The target is a DUF2521 family protein from Sporolactobacillus.

Target sequence: MGIVMDFQERQRHKQLDFERRALQDLSFEKIEKAIHRSFDLFIPAIPSGGGIALEMCAEYALEAFLLGSSMSRFGFYGENRETAYERCEASFARLLDDFCDFWQFWMPEDTRLSDLRQSCERYLREWWTDGFETSLKRWKLKLR

Starting minibinder: DLDELLKKYEKMSTLERFFVIQLLDEFGLSDDEIIEIAEEFQENGFSFSERFDIIKELKKKRQ

A model of the two together, with the target as the first chain:
Amino acid sequence: MGIVMDFQERQRHKQLDFERRALQDLSFEKIEKAIHRSFDLFIPAIPSGGGIALEMCAEYALEAFLLGSSMSRFGFYGENRETAYERCEASFARLLDDFCDFWQFWMPEDTRLSDLRQSCERYLREWWTDGFETSLKRWKLKLR
Amino acid sequence: DLDELLKKYEKMSTLERFFVIQLLDEFGLSDDEIIEIAEEFQENGFSFSERFDIIKELKKKRQ
């Protein structure tokens, strides 16, 4: 009886194990550079300063990366990247909508929202792709 | 205690979980040490930049 974990305990272990493997090669510096590369034109316009924006951008980068990582096994078993992406398209769309809502809340009313949405989508898609390809490489090398 | 750490971990934001993973993988800290660091981060209200700087300093010490 002591050798059987309950359902919630098993799920906590699985979540940690997945996230440790997925995120093991990712660094703070890579995330920070990507934020500035994608949003350098928008961050200065935030009246309260960029700290909250940087944290939220990092949060959403990690979410997109993990979503891509979670799809990598389908790539290993033969699906191309676009087919694997279609499996999580609804989840990605929700993430993108939430991320855009965050930016819209903080940005001035005269902000060109279509340009901002394009930057958000590119940023999240690049993180998704990086998560997918990084974990797929790990699968192919049997490092999992 | 790993059970305590995991219960706290599941309630964290994704960014907070990333910090815990950095501590687990790069520094060889015990579960209790990680819990203590996480509590200090919360008690002091450290920003993302401040937490990153703390991790850099811990890396230098363990070199």
């Amino acid at each position: 009886m002591g050798i059987v974990m309950d359902f919630q305990e098993r799920q906590r272990h699985k979540q940690l194990d997945f996230e440790r493997r997925a995120l093991q090669d990712l660094s703070f510096e890579k995330i920070e550079k990507a934020i500035h590369r994608s949003f350098d034109l928008f961050i200065p316009a935030i009246p309260s300063g960029g700290g909250i924006a940087l944290e939220m951008c990092a949060e959403y980068a990690l979410e997109a990366f993990l979503l891509g990582s979670s799809m990598s096994r389908f790539g290993f078993y033969g699906e191309n990247r676009e087919t694997a992406y279609e499996r999580c398209e609804a989840s990605f769309a929700r993430l993108l909508d939430d991320f855009c809502d965050f930016w819209q809340f903080w940005m001035p009313e005269d902000t060109r929202l279509s340009d901002l949405r394009q930057s958000c989508e590119r940023y999240l898609r690049e993180w998704w792709t990086d998560g997918f390809e990084t974990s797929l490489k790990r699968w192919k090398l049997k490092l999992r | 205690d790993l059970d305590e750490l995991l219960k706290k971990y599941e309630k964290m934001s994704t960014l907070e979980r990333f910090f815990v993973i950095q501590l687990l993988d790069e520094f060889g800290l015990s579960d209790d040490e990680i819990i203590e660091i996480a509590e200090e981060f919360q008690e002091n209200g450290f920003s993302f930049s401040e937490r990153f700087d703390i991790i850099k300093e811990l890396k230098k010490k363990r070199q």

None of these binders has been made or tested, so every structure and binding effect is computed rather than measured.

## Round 1: Leu15 and Phe18

For binding to the target, p.Leu15Met + p.Phe18Leu is predicted to be strongly detrimental. Both residues sit in the binder's second helix, where Leu15 rests on target Glu55, Ala58 and Leu62, and Phe18 fills a largely hydrophobic patch beside it. The double mutant cannot be placed reliably on the target, and we cannot yet apportion the blame. We keep the starting design.

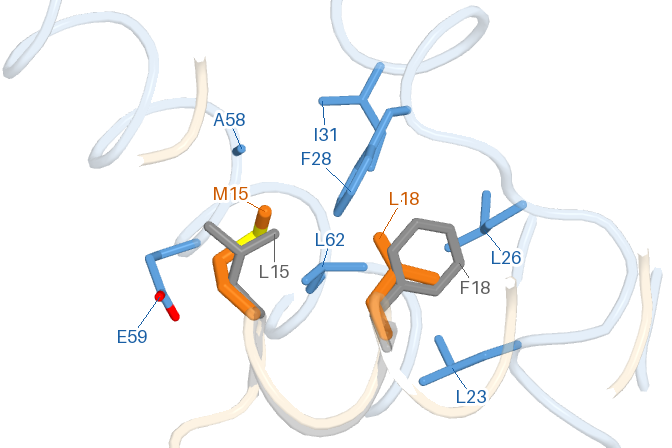
Here is p.Leu15Met + p.Phe18Leu, with old side chains gray, new ones orange, and target residues, including Leu23, Phe28 and Leu62, blue. Only one of the repeated predictions is pictured each time, with dashes for its possible hydrogen bonds; the text follows the consensus of the predictions, so the two can differ.

## Round 2: Gln22 and Phe52

The modelled interface after p.Gln22Lys + p.Phe52Asp is plausibly as stable as before. Binder position 22 trades contact with target Phe28 for hydrogen bonds to the target backbone at Leu23, Gln24 and Leu26. Asp52, in the binder's fourth helix, still meets Phe28 but brings a negative charge near target Glu32. Gains and costs may cancel, and we keep neither mutation.

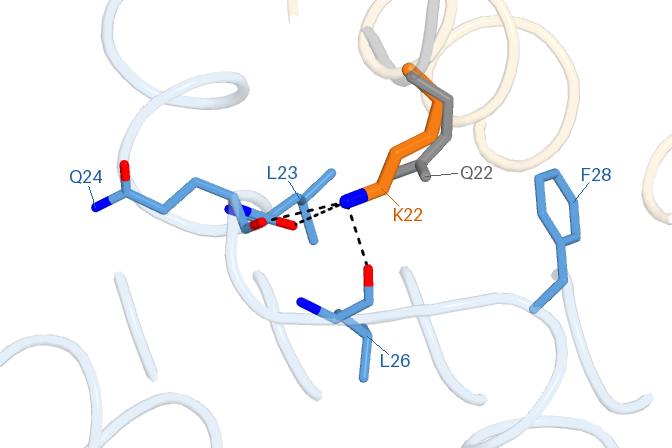
We see p.Gln22Lys beside target Leu23, Gln24, Leu26 and Phe28.

## Round 3: Leu24

For p.Leu24Ala, predicted binding is lower. Leucine in the binder's second helix leans on target Leu16, whereas alanine only grazes target Arg20. That arginine also switches its salt bridge from binder Asp25 to Asp31, so the cost may involve rearrangement as well as lost packing.

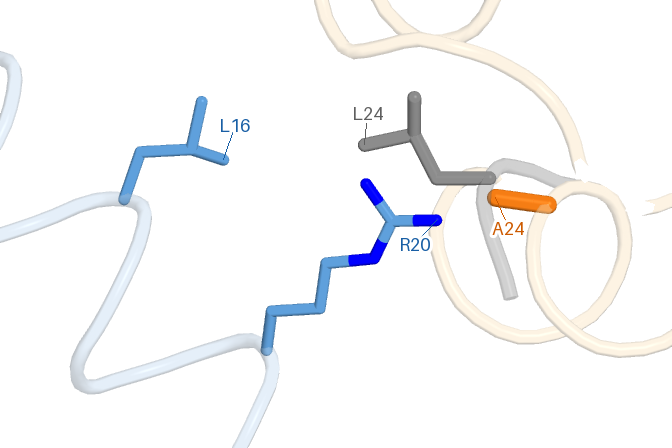
This is p.Leu24Ala with target Leu16 and Arg20.

## Round 4: Leu6 and Leu24

Variant p.Leu6Met + p.Leu24Phe is predicted to be affinity-lowering. In the binder's first helix, Met6 retains leucine's contacts with target Arg12 and Leu16 but loses His13. Binder position 24 shifts from target Leu16 to Arg20, and binder Phe48 loses its backbone hydrogen bond to target Glu55. Either mutation could be responsible.

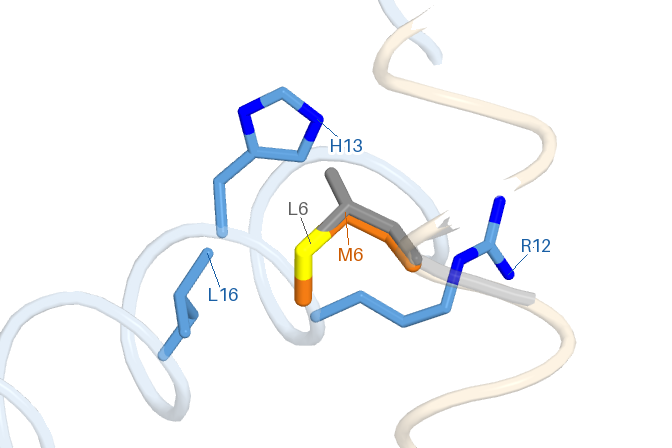
Target Arg12, His13 and Leu16 appear around p.Leu6Met.

## Round 5: Phe18

We modify the binder through p.Phe18Leu alone, and its predicted affinity falls. The phenylalanine ring reaches target Leu23, Leu26, Ser27, Phe28, Ile31 and Leu62, while leucine reaches only Leu23 and Leu62. Being hydrophobic is apparently not enough to cover this patch.

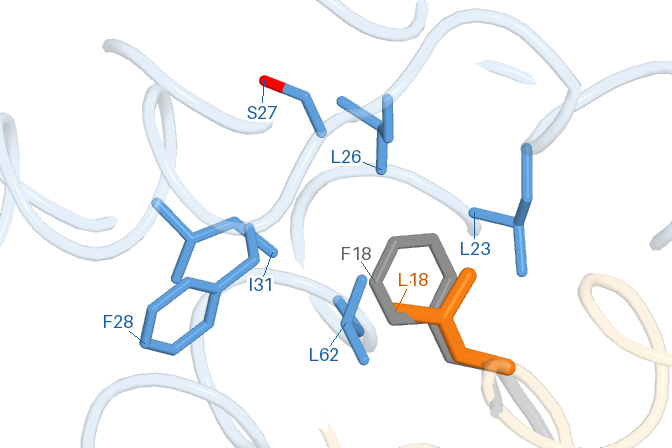
We see p.Phe18Leu among target Leu23, Leu26, Ser27, Phe28, Ile31 and Leu62.

## Round 6: Arg17

For binding, p.Arg17Ile is computed to be severely detrimental. Arg17, in the binder's second helix, forms a salt bridge with target Glu19. Isoleucine has no charge to offer that carboxylate, which may be why no dependable binding arrangement emerges.

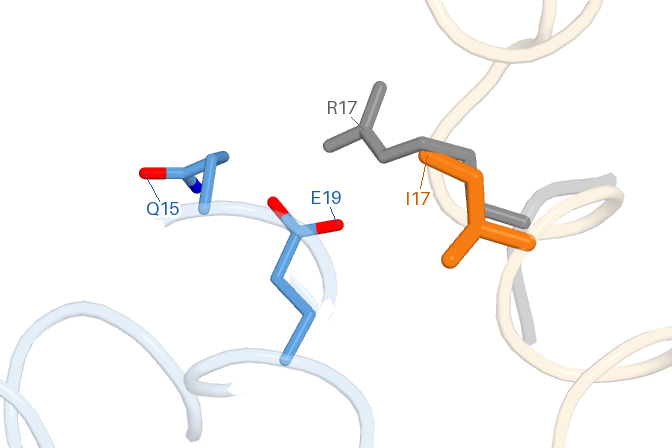
This is p.Arg17Ile near target Gln15 and Glu19.

## Round 7: Leu24

After p.Leu24Glu, the modelled interface is plausibly much less stable. Glutamate exchanges packing against target Leu16 for a salt bridge with target Arg20. But look at the binder's first helix: its Leu2, Leu6 and Tyr9 lose interactions with target His13, Leu16 and Glu19, respectively. The new charge pair seems a poor return for that loosening.

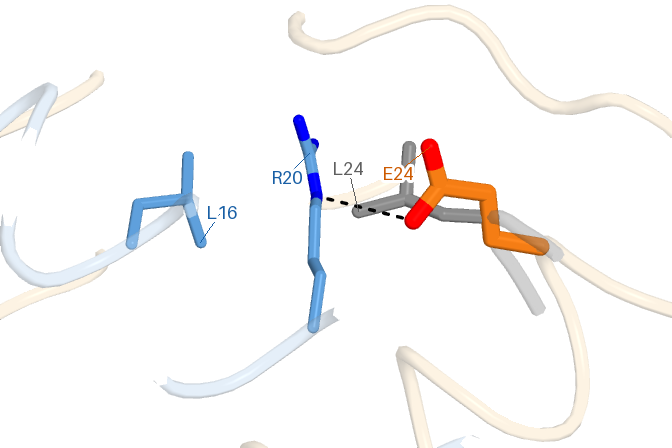
Target Leu16 and Arg20 are drawn with p.Leu24Glu.

## Round 8: Phe19

For p.Phe19Tyr, binding is expected to be lower. Either ring, projecting from the binder's second helix, lies against target Phe28, so the contacts do not explain the loss. The starting design remains the best design so far.

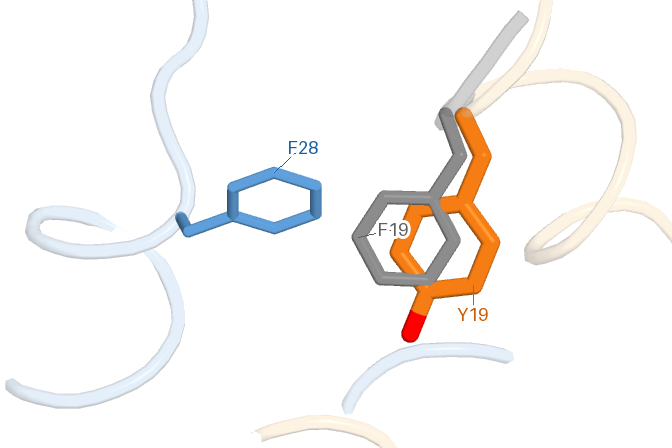
We see p.Phe19Tyr next to target Phe28.

## Round 9: Ser47 and Phe52

Variant p.Ser47Thr + p.Phe52Asp is predicted to be affinity-enhancing. In a binder loop, Ser47 only brushes target Glu55, while threonine, with its extra methyl group, settles against it. Binder position 52 gives up target Phe28 and Glu29.

Meanwhile, binder Phe48 gains packing with target Glu32 and Leu54, and binder Gln22 hydrogen-bonds to the backbone of target Leu26, although binder Leu24 leaves target Leu16. The fourth helix may be seating better, but we cannot credit either mutation alone. We carry both forward.

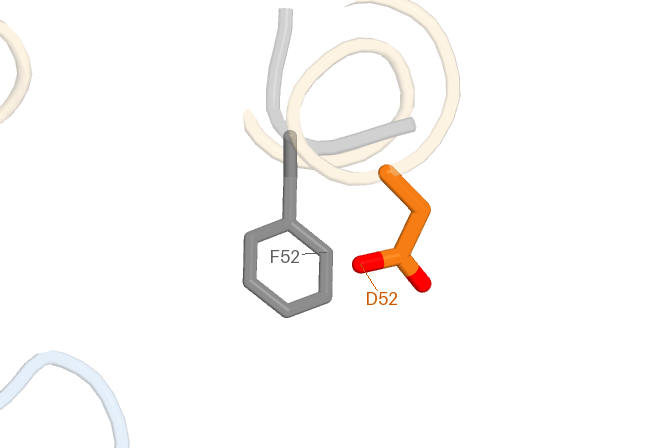
This is p.Phe52Asp, with the old binder laid onto the new pose and no target residue close enough to draw.

## Round 10: Ser30 and Arg51

We modify this new binder through p.Ser30Asp + p.Arg51Met, and its predicted affinity holds steady. Loop position 30 makes no lasting target contact either way. In the fourth helix, Met51 loses arginine's salt bridge to target Glu32 but preserves packing against target Phe28, which may be enough. Neither mutation is retained.

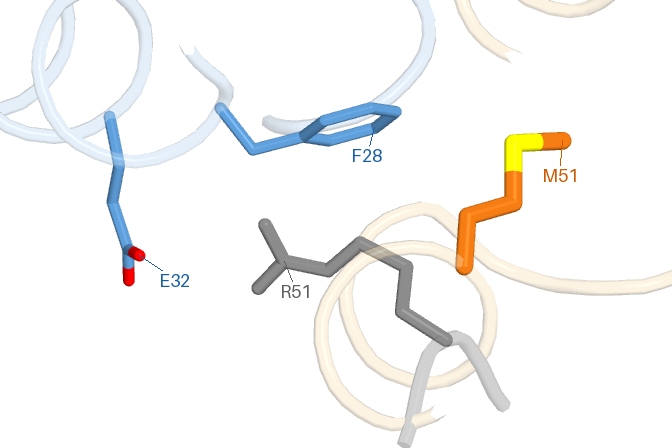
Target Phe28 and Glu32 appear beside p.Arg51Met.

## Round 11: Phe46

For binding, p.Phe46Ala is predicted to be neutral. This binder loop residue only skims target Phe28 and Glu55, and alanine makes no persistent contact. Elsewhere, binder Thr47 and Phe48 lose interactions with Glu55, while binder Leu24 regains target Leu16. The ring appears dispensable, but with no gain we leave it in place.

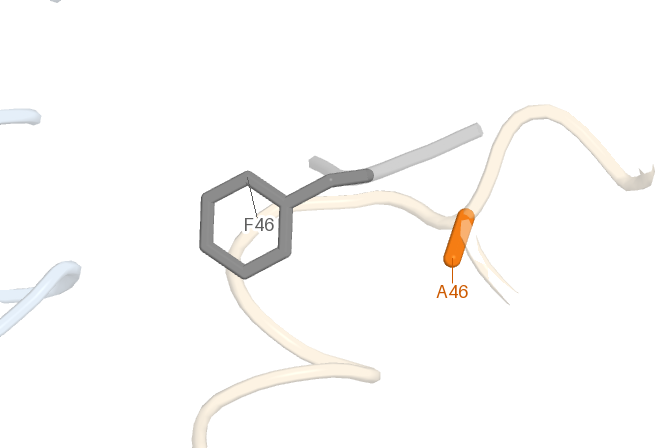
We see p.Phe46Ala, with the old binder overlaid on the new pose and no target residue within drawing range.

## Round 12: Phe46 again

The modelled interface after p.Phe46Leu is plausibly less stable. Like alanine, leucine fails to engage the target, and binder Thr47 again leaves target Glu55, so those changes cannot explain the difference. This time binder Phe48 loses target Leu54, a possible but unproven cause. Phe46 stays.

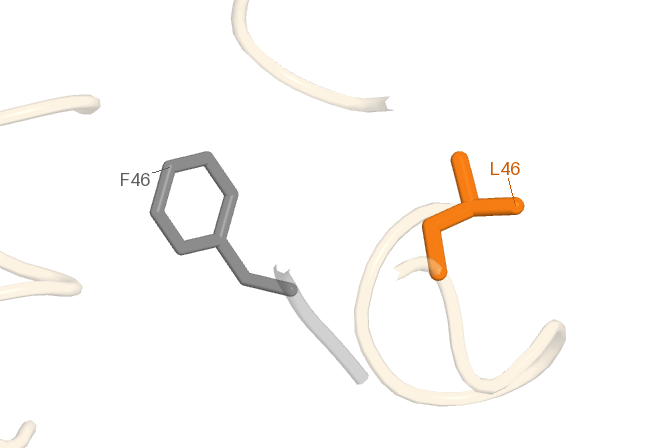
This is p.Phe46Leu, with the old binder superimposed on the new pose and no target residue near enough to show.

## Round 13: Arg51

For p.Arg51Met by itself, predicted binding is steady. Again the salt bridge to target Glu32 disappears and contact with target Phe28 survives. Methionine can probably stand in for arginine's long aliphatic stem, and the charge seems to add little overall. We stay with Arg51.

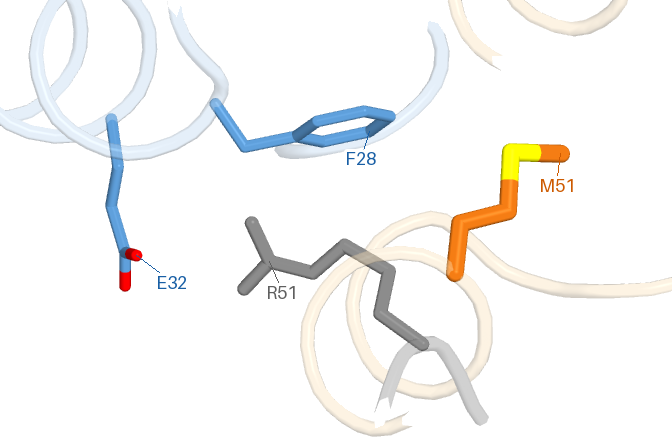
We see p.Arg51Met with target Phe28 and Glu32.

## Round 14: Phe48 and Arg51

Variant p.Phe48Asn + p.Arg51Asn is predicted to be sharply affinity-lowering. From the binder's fourth helix, Phe48 spans target Phe28, Glu32, Leu54, Glu55 and Ala58, and Arg51 helps cover Phe28. With short, polar asparagines at both positions, no convincing complex emerges. Lost hydrophobic cover is a likely reason, though we have no separate mutation of Phe48 to isolate its share.

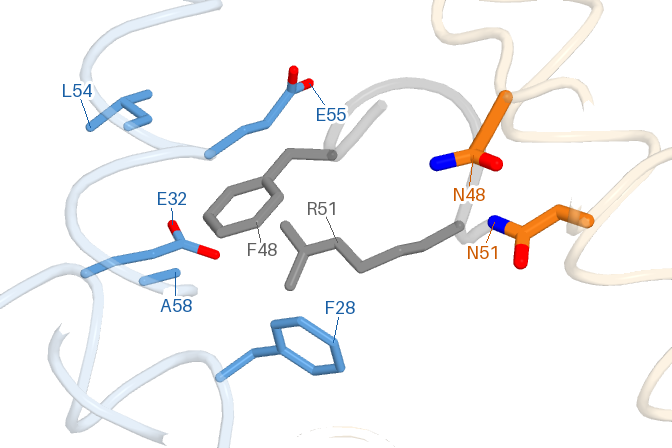
The p.Phe48Asn + p.Arg51Asn variant is laid onto the earlier pose, with target Phe28, Glu32, Leu54, Glu55 and Ala58.

## Round 15: Leu24

We modify the binder through p.Leu24His, and its predicted affinity rises. By now Leu24 rests on target Arg20, whereas histidine has no consistent target partner. Binder Leu6, Tyr9 and Thr14 also shed interactions, so the contacts do not account for the gain. His24 joins Thr47 and Asp52 in the best design so far.

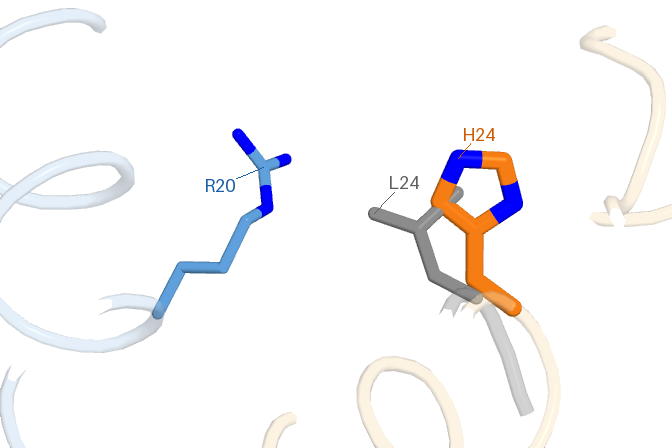
Target Arg20 is drawn with p.Leu24His.

## Round 16: Phe18

For binding, p.Phe18Met is expected to be highly detrimental. Methionine touches the same target residues as phenylalanine, so the list of partners does not explain this. Taken with the leucine result, it suggests that the patch prefers a broad, rigid ring to an aliphatic chain. We keep Phe18.

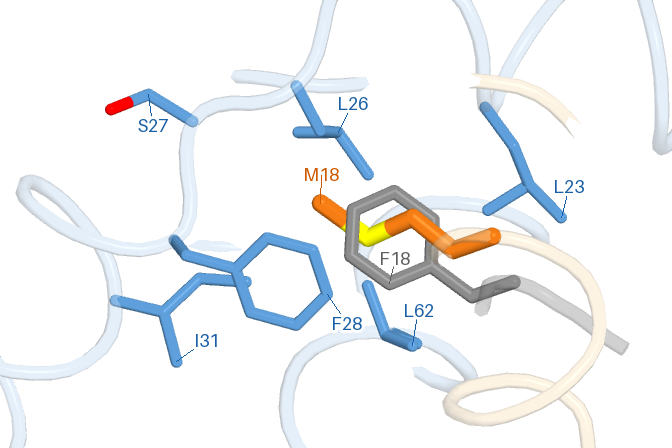
This is p.Phe18Met among target Leu23, Leu26, Ser27, Phe28, Ile31 and Leu62.

## Round 17: Arg17

After p.Arg17Lys, the modelled interface is plausibly less stable. Lysine keeps the positive charge, yet the salt bridge to target Glu19 dwindles to a glancing contact, and binder Glu10 loses packing against target Arg12. Arginine's longer reach and forked hydrogen-bonding tip probably matter, so it stays.

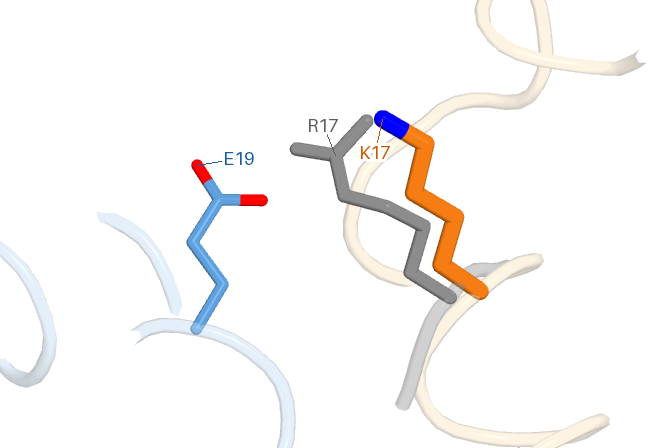
We see p.Arg17Lys beside target Glu19.

## Round 18: Leu6

For p.Leu6Ala, predicted binding is much lower. Leucine lies across target Arg12 and His13, while alanine reaches only Arg12. Binder Glu10 also loses its salt bridge to that arginine, and binder Lys7 brings a positive charge close to it. Leucine's bulk may hold the first helix where its charges pair well. We discard the mutation.

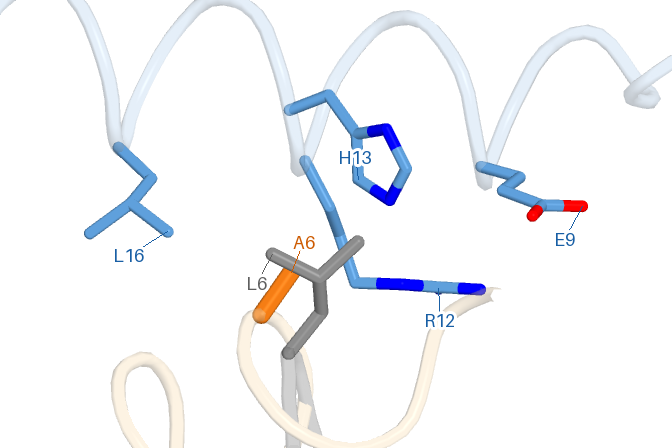
Target Glu9, Arg12, His13 and Leu16 appear around p.Leu6Ala.

## What the predictions favor

The best design overall carries p.Leu24His + p.Ser47Thr + p.Phe52Asp. Its interface is confidently modelled, and it is predicted to bind far better than the start.

Final sequence: DLDELLKKYEKMSTLERFFVIQLHDEFGLSDDEIIEIAEEFQENGFTFSERDDIIKELKKKRQ

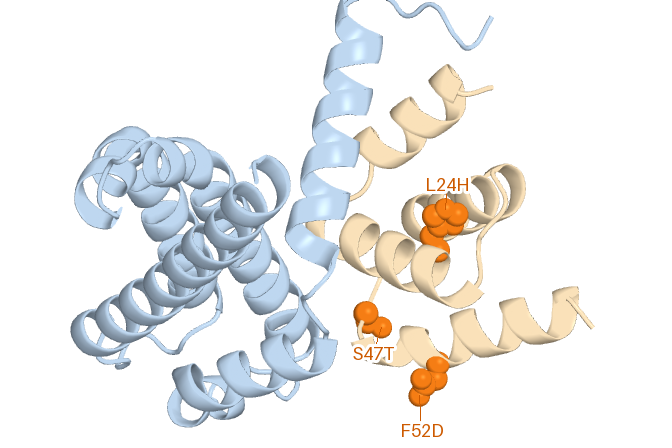
The whole final complex shows the target in pale blue, the binder in pale orange, and side chains changed from the start as orange spheres.

So what does this target want? The predictions favor hydrophobic cover around its Phe28 and Leu62, supplied by phenylalanines at binder positions 18 and 19. Binder Leu15 and Phe48 belong to that surface too, although their evidence comes from paired mutations. Alongside, the predictions favor arginine at 17 for target Glu19, and leucine at 6 against target Arg12 and His13. At the binder's edges, they favor Thr47 together with Asp52, and His24 in that background, while position 51 accepts arginine or methionine.

They argue against aliphatic replacements for binder Phe18, tyrosine at 19, lysine or isoleucine at 17, alanine at 6, leucine at 46, and paired asparagines at 48 and 51. Alanine and glutamate at 24 also fare poorly in the starting background. And they warn us against judging a mutation by a new salt bridge alone, because what the rest of the interface gives up can matter more.